Designing a minibinder for an MsnO8 family oxidoreductase

The target is an MsnO8 family LLM class oxidoreductase from Actinomycetes.

Target sequence: MRISLLDRSRTRAGRDEQAALADSVERAVAAEQLGYHRFWVAEHHTVPGIASGAPAVLLAAIGQRTERIRLGSGGVMLPNHRPLVVAEQFLMLEALTPGRIDLGLGRSLGFTAPVREALGRTEASTEDFAAEVGQVRDLLEGTAPLTARPVATEPPPMHLLATGAGLGIAARL

Starting binder: MRIIRDGDVTTIIIKNDDGTYTVIVRVRTPDGTIPTVVFISDSEDVRIPQVLFDGNDVEIIIDIDQ

Computed backbone of the complex, before any changes:
Amino acid sequence: MRISLLDRSRTRAGRDEQAALADSVERAVAAEQLGYHRFWVAEHHTVPGIASGAPAVLLAAIGQRTERIRLGSGGVMLPNHRPLVVAEQFLMLEALTPGRIDLGLGRSLGFTAPVREALGRTEASTEDFAAEVGQVRDLLEGTAPLTARPVATEPPPMHLLATGAGLGIAARL
Amino acid sequence: MRIIRDGDVTTIIIKNDDGTYTVIVRVRTPDGTIPTVVFISDSEDVRIPQVLFDGNDVEIIIDIDQ
């Protein structure tokens, strides 16, 4: 059995969103010292008091401040992104923080119609999601028609995470 | 006391006298063991932990924004 944390970069009493983001970094440093297995960072968009719009950016900052703890997206909401860009971000994270990066994927859309429009995605069928997961996997593994860079010897493991409207159970892909 | 069942995961939420919440997560594994985690939350809006299964090995993911 292993214990991990999920951080949403939410504001706490008397602290602003910029402080909440900095606190996420310090919390990951403390979580490593306390022996947690993995530090997961969430993805949320335009929610007051939550500074988690770009999980890969936060993971890069945490990776430079930690030495051993595994770092993962809990999860990247794949419909909100381009598969090539997600693969590139996580290959870059793997290169900067070798052997410690996990790509958690979710299928949640933006919470409101204006947010879904701003993200360029208003629908995500089960078939579309499965196809995009496959595209990311192939890009990470170097078996896609395009070569995502930097090329990894051992790409980040992928996980399918259920959040909010989904299951409380997730699976490694 | 709240009890939430989702497949092999049972979450029990108990309000303490000091206004905090004791959260108990019990996970039934394929080999019949029941890994269990207990933590304290300050929030009425207790987020249910996610569980990752890797055969009989389990990871319990605690949402720290509770």

Every structure and binding outcome here is computed rather than measured.

Problem: Binder Q50 rests against target A162 and hydrogen-bonds to its backbone. What does Q to M at position 50 do?

Solution: The prediction is about level, so the parent stays. Methionine lies against target L161, G168 and A170, perhaps offsetting the lost hydrogen bond and binder F53's departure from target I169.

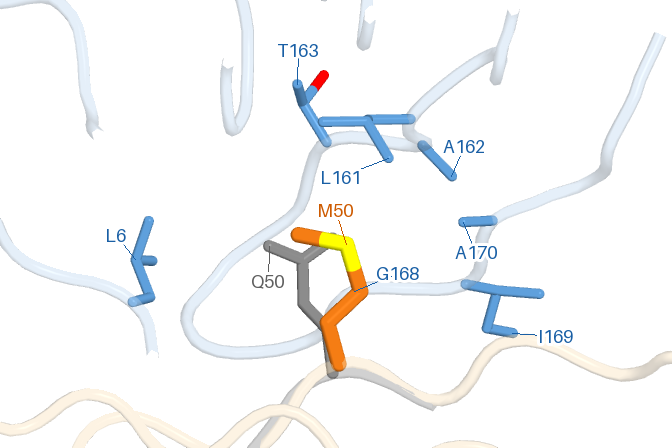
Q to M at position 50, with the old side chain gray, the new one orange, and target residues including L161, A162 and A170 blue. Dashes in these pictures mark polar contacts in a single prediction; some don't hold up in repeat predictions, and the text doesn't count them.

Problem: Binder D57 forms a salt bridge with target R2. How does D to Y at position 57 fare?

Solution: It comes out behind in the prediction. Tyrosine touches R2 but cannot pair with its charge, the likely cost. Binder V51 also loses its backbone bond to target A170.

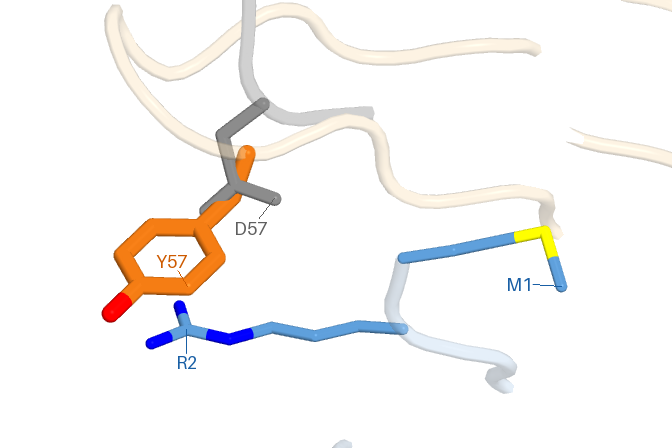
D to Y at position 57, beside target M1 and R2.

Problem: Binder D6 hydrogen-bonds to the backbone of target G168. What about D to Y at position 6?

Solution: The designs roughly tie, and the parent remains. The ring meets target L167 and I169, and this nonpolar contact may balance the missing hydrogen bond.

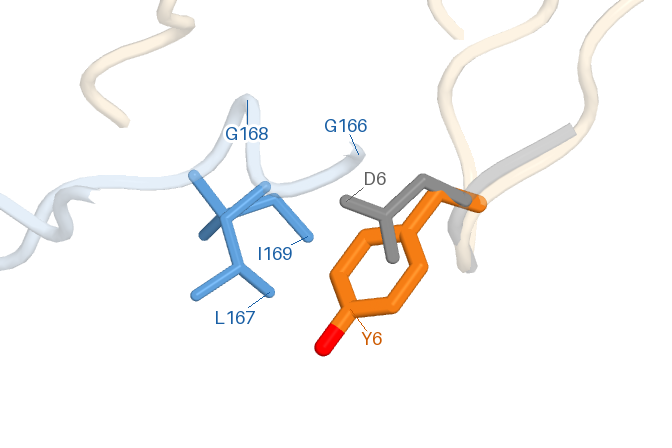
D to Y at position 6, near target G166 through I169.

Problem: Binder loop residue R47 sits near target R8, another positive charge. Does R to Q at position 47 matter?

Solution: The prediction hardly moves, so arginine stays. Glutamine has no lasting target contact. Any relief from repulsion may be cancelled by contacts lost at binder V51, L52 and F53.

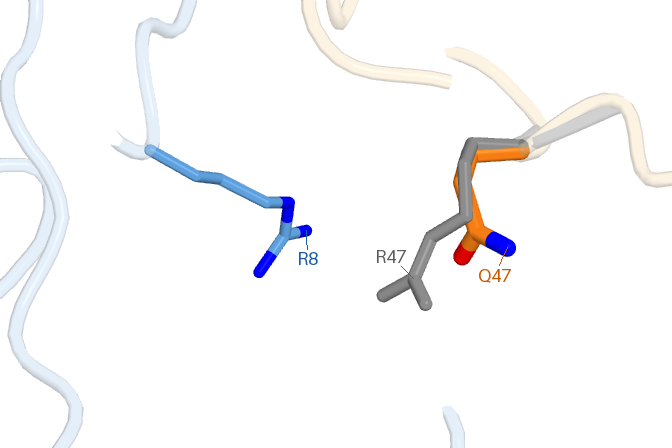
R to Q at position 47, beside target R8.

Problem: Binder P35 touches target M1, I48 has no stable partner, and L52 rests on target W40, L161 and A170. What follows from combining P to H at position 35, I to L at position 48 and L to I at position 52?

Solution: This design comes out ahead in the prediction and becomes the parent. H35 still touches target M1, L48 grazes target G166 and L167, and I52 brushes target R38, W40, H159 and A170. These contacts do not explain the gain, and no single mutation can be credited.

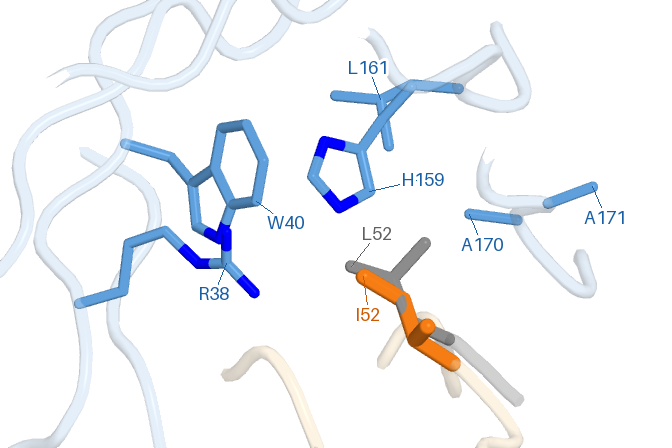
L to I at position 52, near target W40, H159 and A170.

Problem: Binder loop residue P49 just reaches target G168. What happens with P to H at position 49?

Solution: The parent stays ahead. Histidine contacts target L6 and makes a backbone hydrogen bond with G168, apparent gains that leave the setback unexplained.

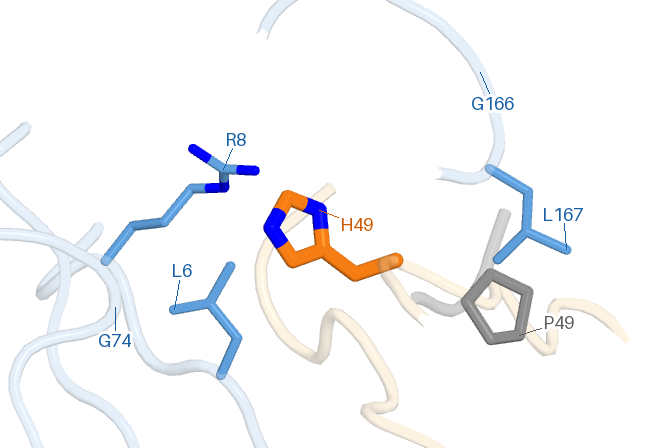
P to H at position 49, near target L6, R8 and L167.

Problem: I60, on the binder's sixth strand, leans on target M1 and pairs with the backbone of target R2 and S4. How does I to M at position 60 compare?

Solution: It falls behind in the prediction. Backbone pairing survives, but the M1 contact goes, as do binder D57's bonds to M1 and R2. Branched isoleucine probably steadies this strand better than flexible methionine.

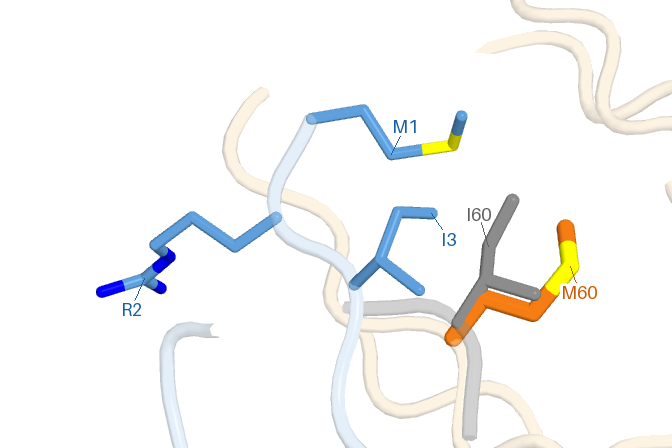
I to M at position 60, beside target M1, R2 and I3.

Problem: Just past that strand, binder I64 touches target L5, D7 and R27 and bonds to the backbone of target L6. What does I to V at position 64 bring?

Solution: Valine comes out ahead and is kept. It preserves those contacts, settles against L6 and makes a backbone hydrogen bond to target R12. The smaller side chain may let the loop sit closer.

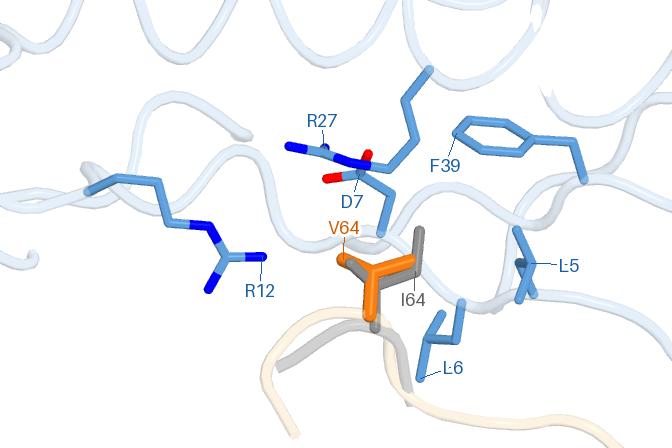
I to V at position 64, among target L5, L6, R12 and R27.

Problem: Binder D65 rests on target R10 and forms a salt bridge with target R12. What about D to E at position 65?

Solution: The prediction puts it behind. Glutamate's salt bridge goes to R10 instead. Since the charge is unchanged, the extra length probably fits this loop less well.

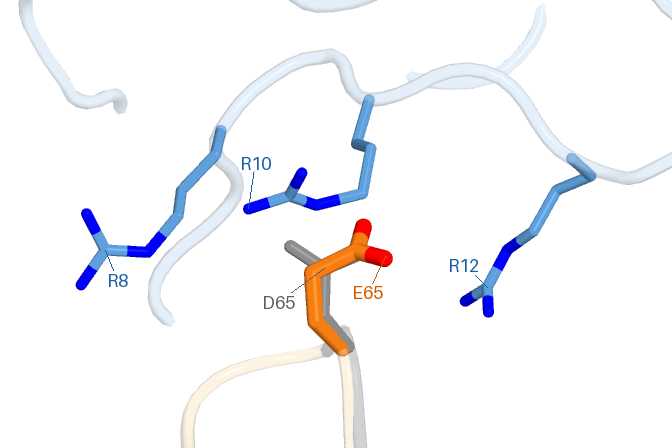
D to E at position 65, near target R8, R10 and R12.

Problem: With binder D65 still against target R10 and R12, how does D to P at position 65 fare?

Solution: It also comes out behind. Proline only skims R12, and binder V64 loses its hydrogen bond to that arginine. Removing the charge and constraining the backbone may both hurt.

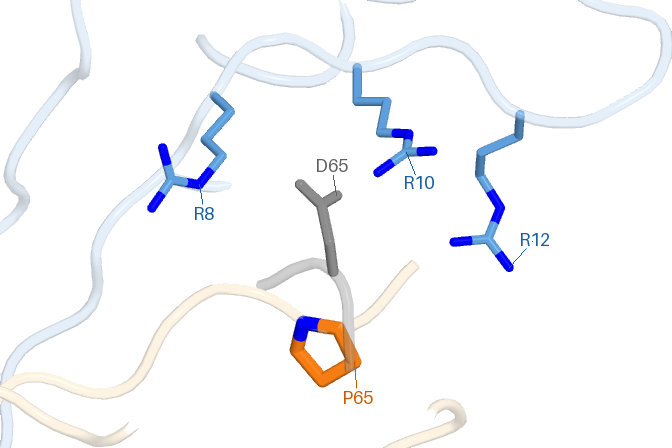
D to P at position 65, near target R8, R10 and R12.

Problem: H35, on the binder's fourth strand, touches target M1. What does H to I at position 35 do?

Solution: This design trails the parent. Isoleucine still meets M1, but binder D57, V58 and I60 lose touch with it, suggesting that the target's first residue shifts away from the sixth strand.

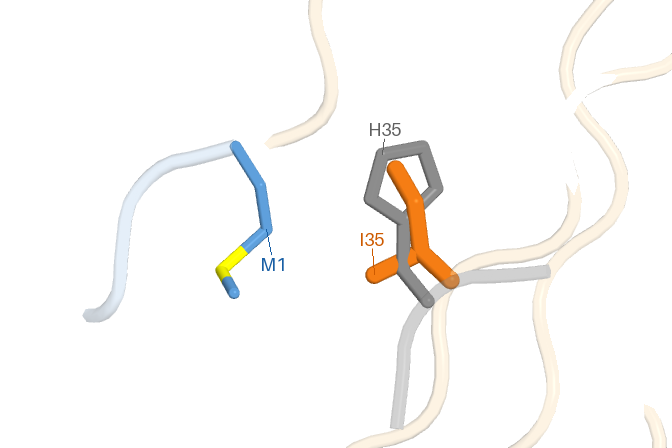
H to I at position 35, beside target M1.

Problem: Binder R47 lies near target R8 and R10, I60 along target M1, R2 and S4, and V64 against target L5 through D7, R12 and R27. What comes of R to P at position 47, I to N at position 60 and V to I at position 64 together?

Solution: The design lands far behind in the prediction, with no reliable placement on the target. Polar asparagine in the pairing strand is a plausible cause, but the mutations cannot be separated.

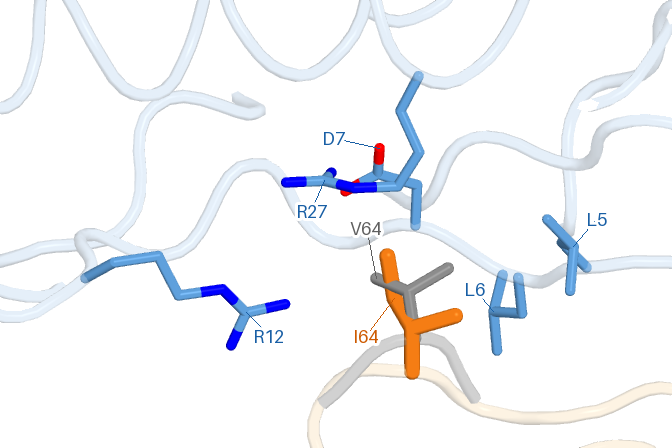
V to I at position 64, among target L5, D7 and R27.

Problem: Binder V64 nestles against target L5, L6, D7 and R27. How does V to F at position 64 compare?

Solution: Phenylalanine comes out behind. Its backbone bonds hold, but it lies against target R12 and R27 and gives up the packing along L5 through D7. The ring is probably too large for valine's niche.

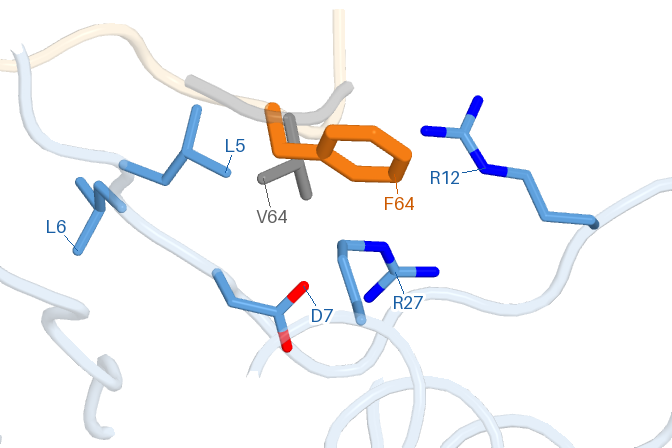
V to F at position 64, among target L5, R12 and R27.

Problem: In that same niche by target L5 and R27, what does V to E at position 64 do?

Solution: The prediction keeps the parent ahead. Glutamate forms salt bridges with target R12 and R27, but approaches the target's negative D7 and leaves L5. Repulsion and lost nonpolar contact likely outweigh the bridges.

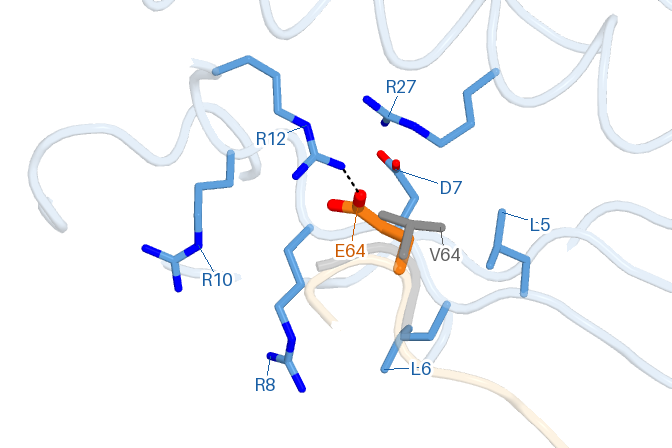
V to E at position 64, among target D7, R12 and R27.

Problem: Binder R47 remains close to the positive target residues R8 and R10. What follows from R to E at position 47?

Solution: It comes out behind in the prediction. Glutamate finds no lasting partner, so reversing the charge earns no salt bridge. The contacts do not show why it does worse.

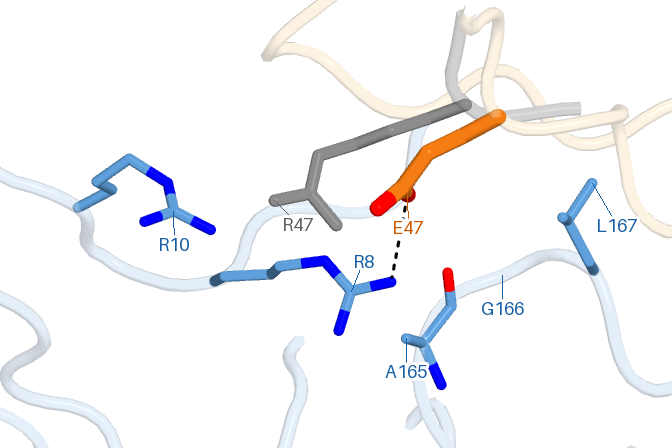
R to E at position 47, near target R8 and R10.

Problem: The binder's terminal Q66 has no regular contact with the target. Does Q to N at position 66 matter?

Solution: It comes out ahead and joins the parent. Asparagine has no regular contact either, so the interface offers no explanation.

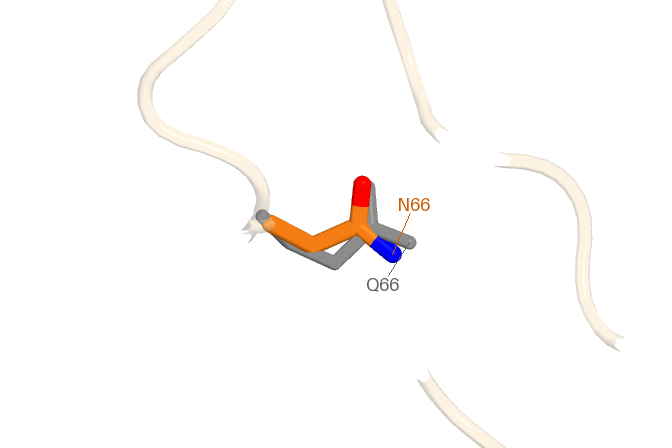
Q to N at position 66, with no target residue close enough to draw.

Problem: T11, on the binder's second strand, has no stable target partner. What about T to V at position 11?

Solution: The prediction puts this design ahead, making it the parent. Valine meets target L167, as do binder I4 and P49, and P49 gains a backbone bond to target G168. Replacing a hydroxyl with a methyl likely completes a nonpolar patch around the leucine.

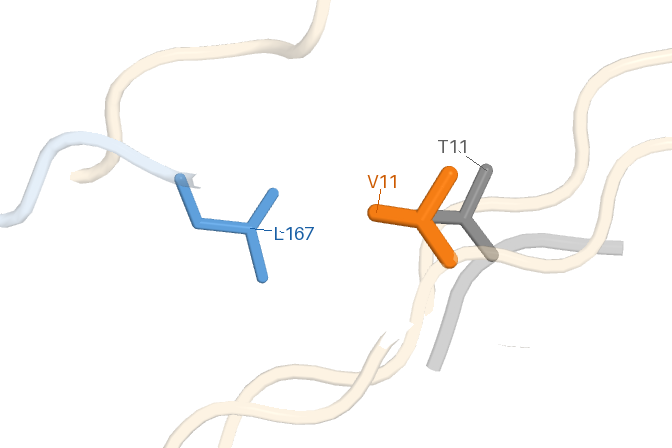
T to V at position 11, beside target L167.

Problem: Binder R47 neighbors target R8 and R10, while binder I60 and I62 both touch target I3 and pair with the target's backbone. What results from R to I at position 47, I to R at position 60 and I to V at position 62 together?

Solution: This design comes out far behind, and its modelled position is too uncertain to read contacts. A charge facing nonpolar target M1 and I3 may be responsible, though no mutation is isolated.

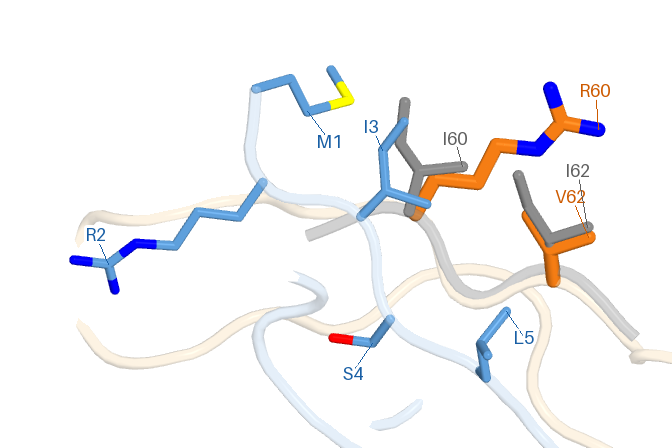
I to R at position 60 and I to V at position 62, along target M1 through L5.

The best design carries H35, L48, I52, V64, N66 and V11. It comes out far ahead of the start in the prediction, with a confidently modelled interface.

Final binder: MRIIRDGDVTVIIIKNDDGTYTVIVRVRTPDGTIHTVVFISDSEDVRLPQVIFDGNDVEIIIDVDN

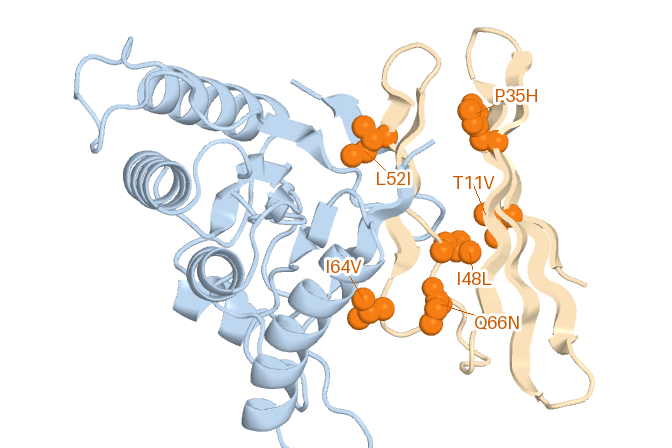
The final complex, with the target pale blue, the binder pale orange and side chains that differ from the start as orange spheres.

The predictions favor a binder strand whose backbone pairs with target R2, S4 and L6. Along it, branched nonpolar V58, I60 and I62 cover target M1 and I3, while I61 meets target L6 and W40. Acidic binder residues 57, 59, 63 and 65 pair with target arginines, and aspartate beats the alternatives tried at 57 and 65. Binder position 64 does best with small, nonpolar valine.

The predictions also favor nonpolar side chains around target L167, notably binder V11, along with histidine over isoleucine at 35 and, for unclear reasons, asparagine at 66. They argue against bulk or negative charge at binder position 64, histidine at 49, glutamate at 47 and replacing I60, since every design that changes it comes out behind.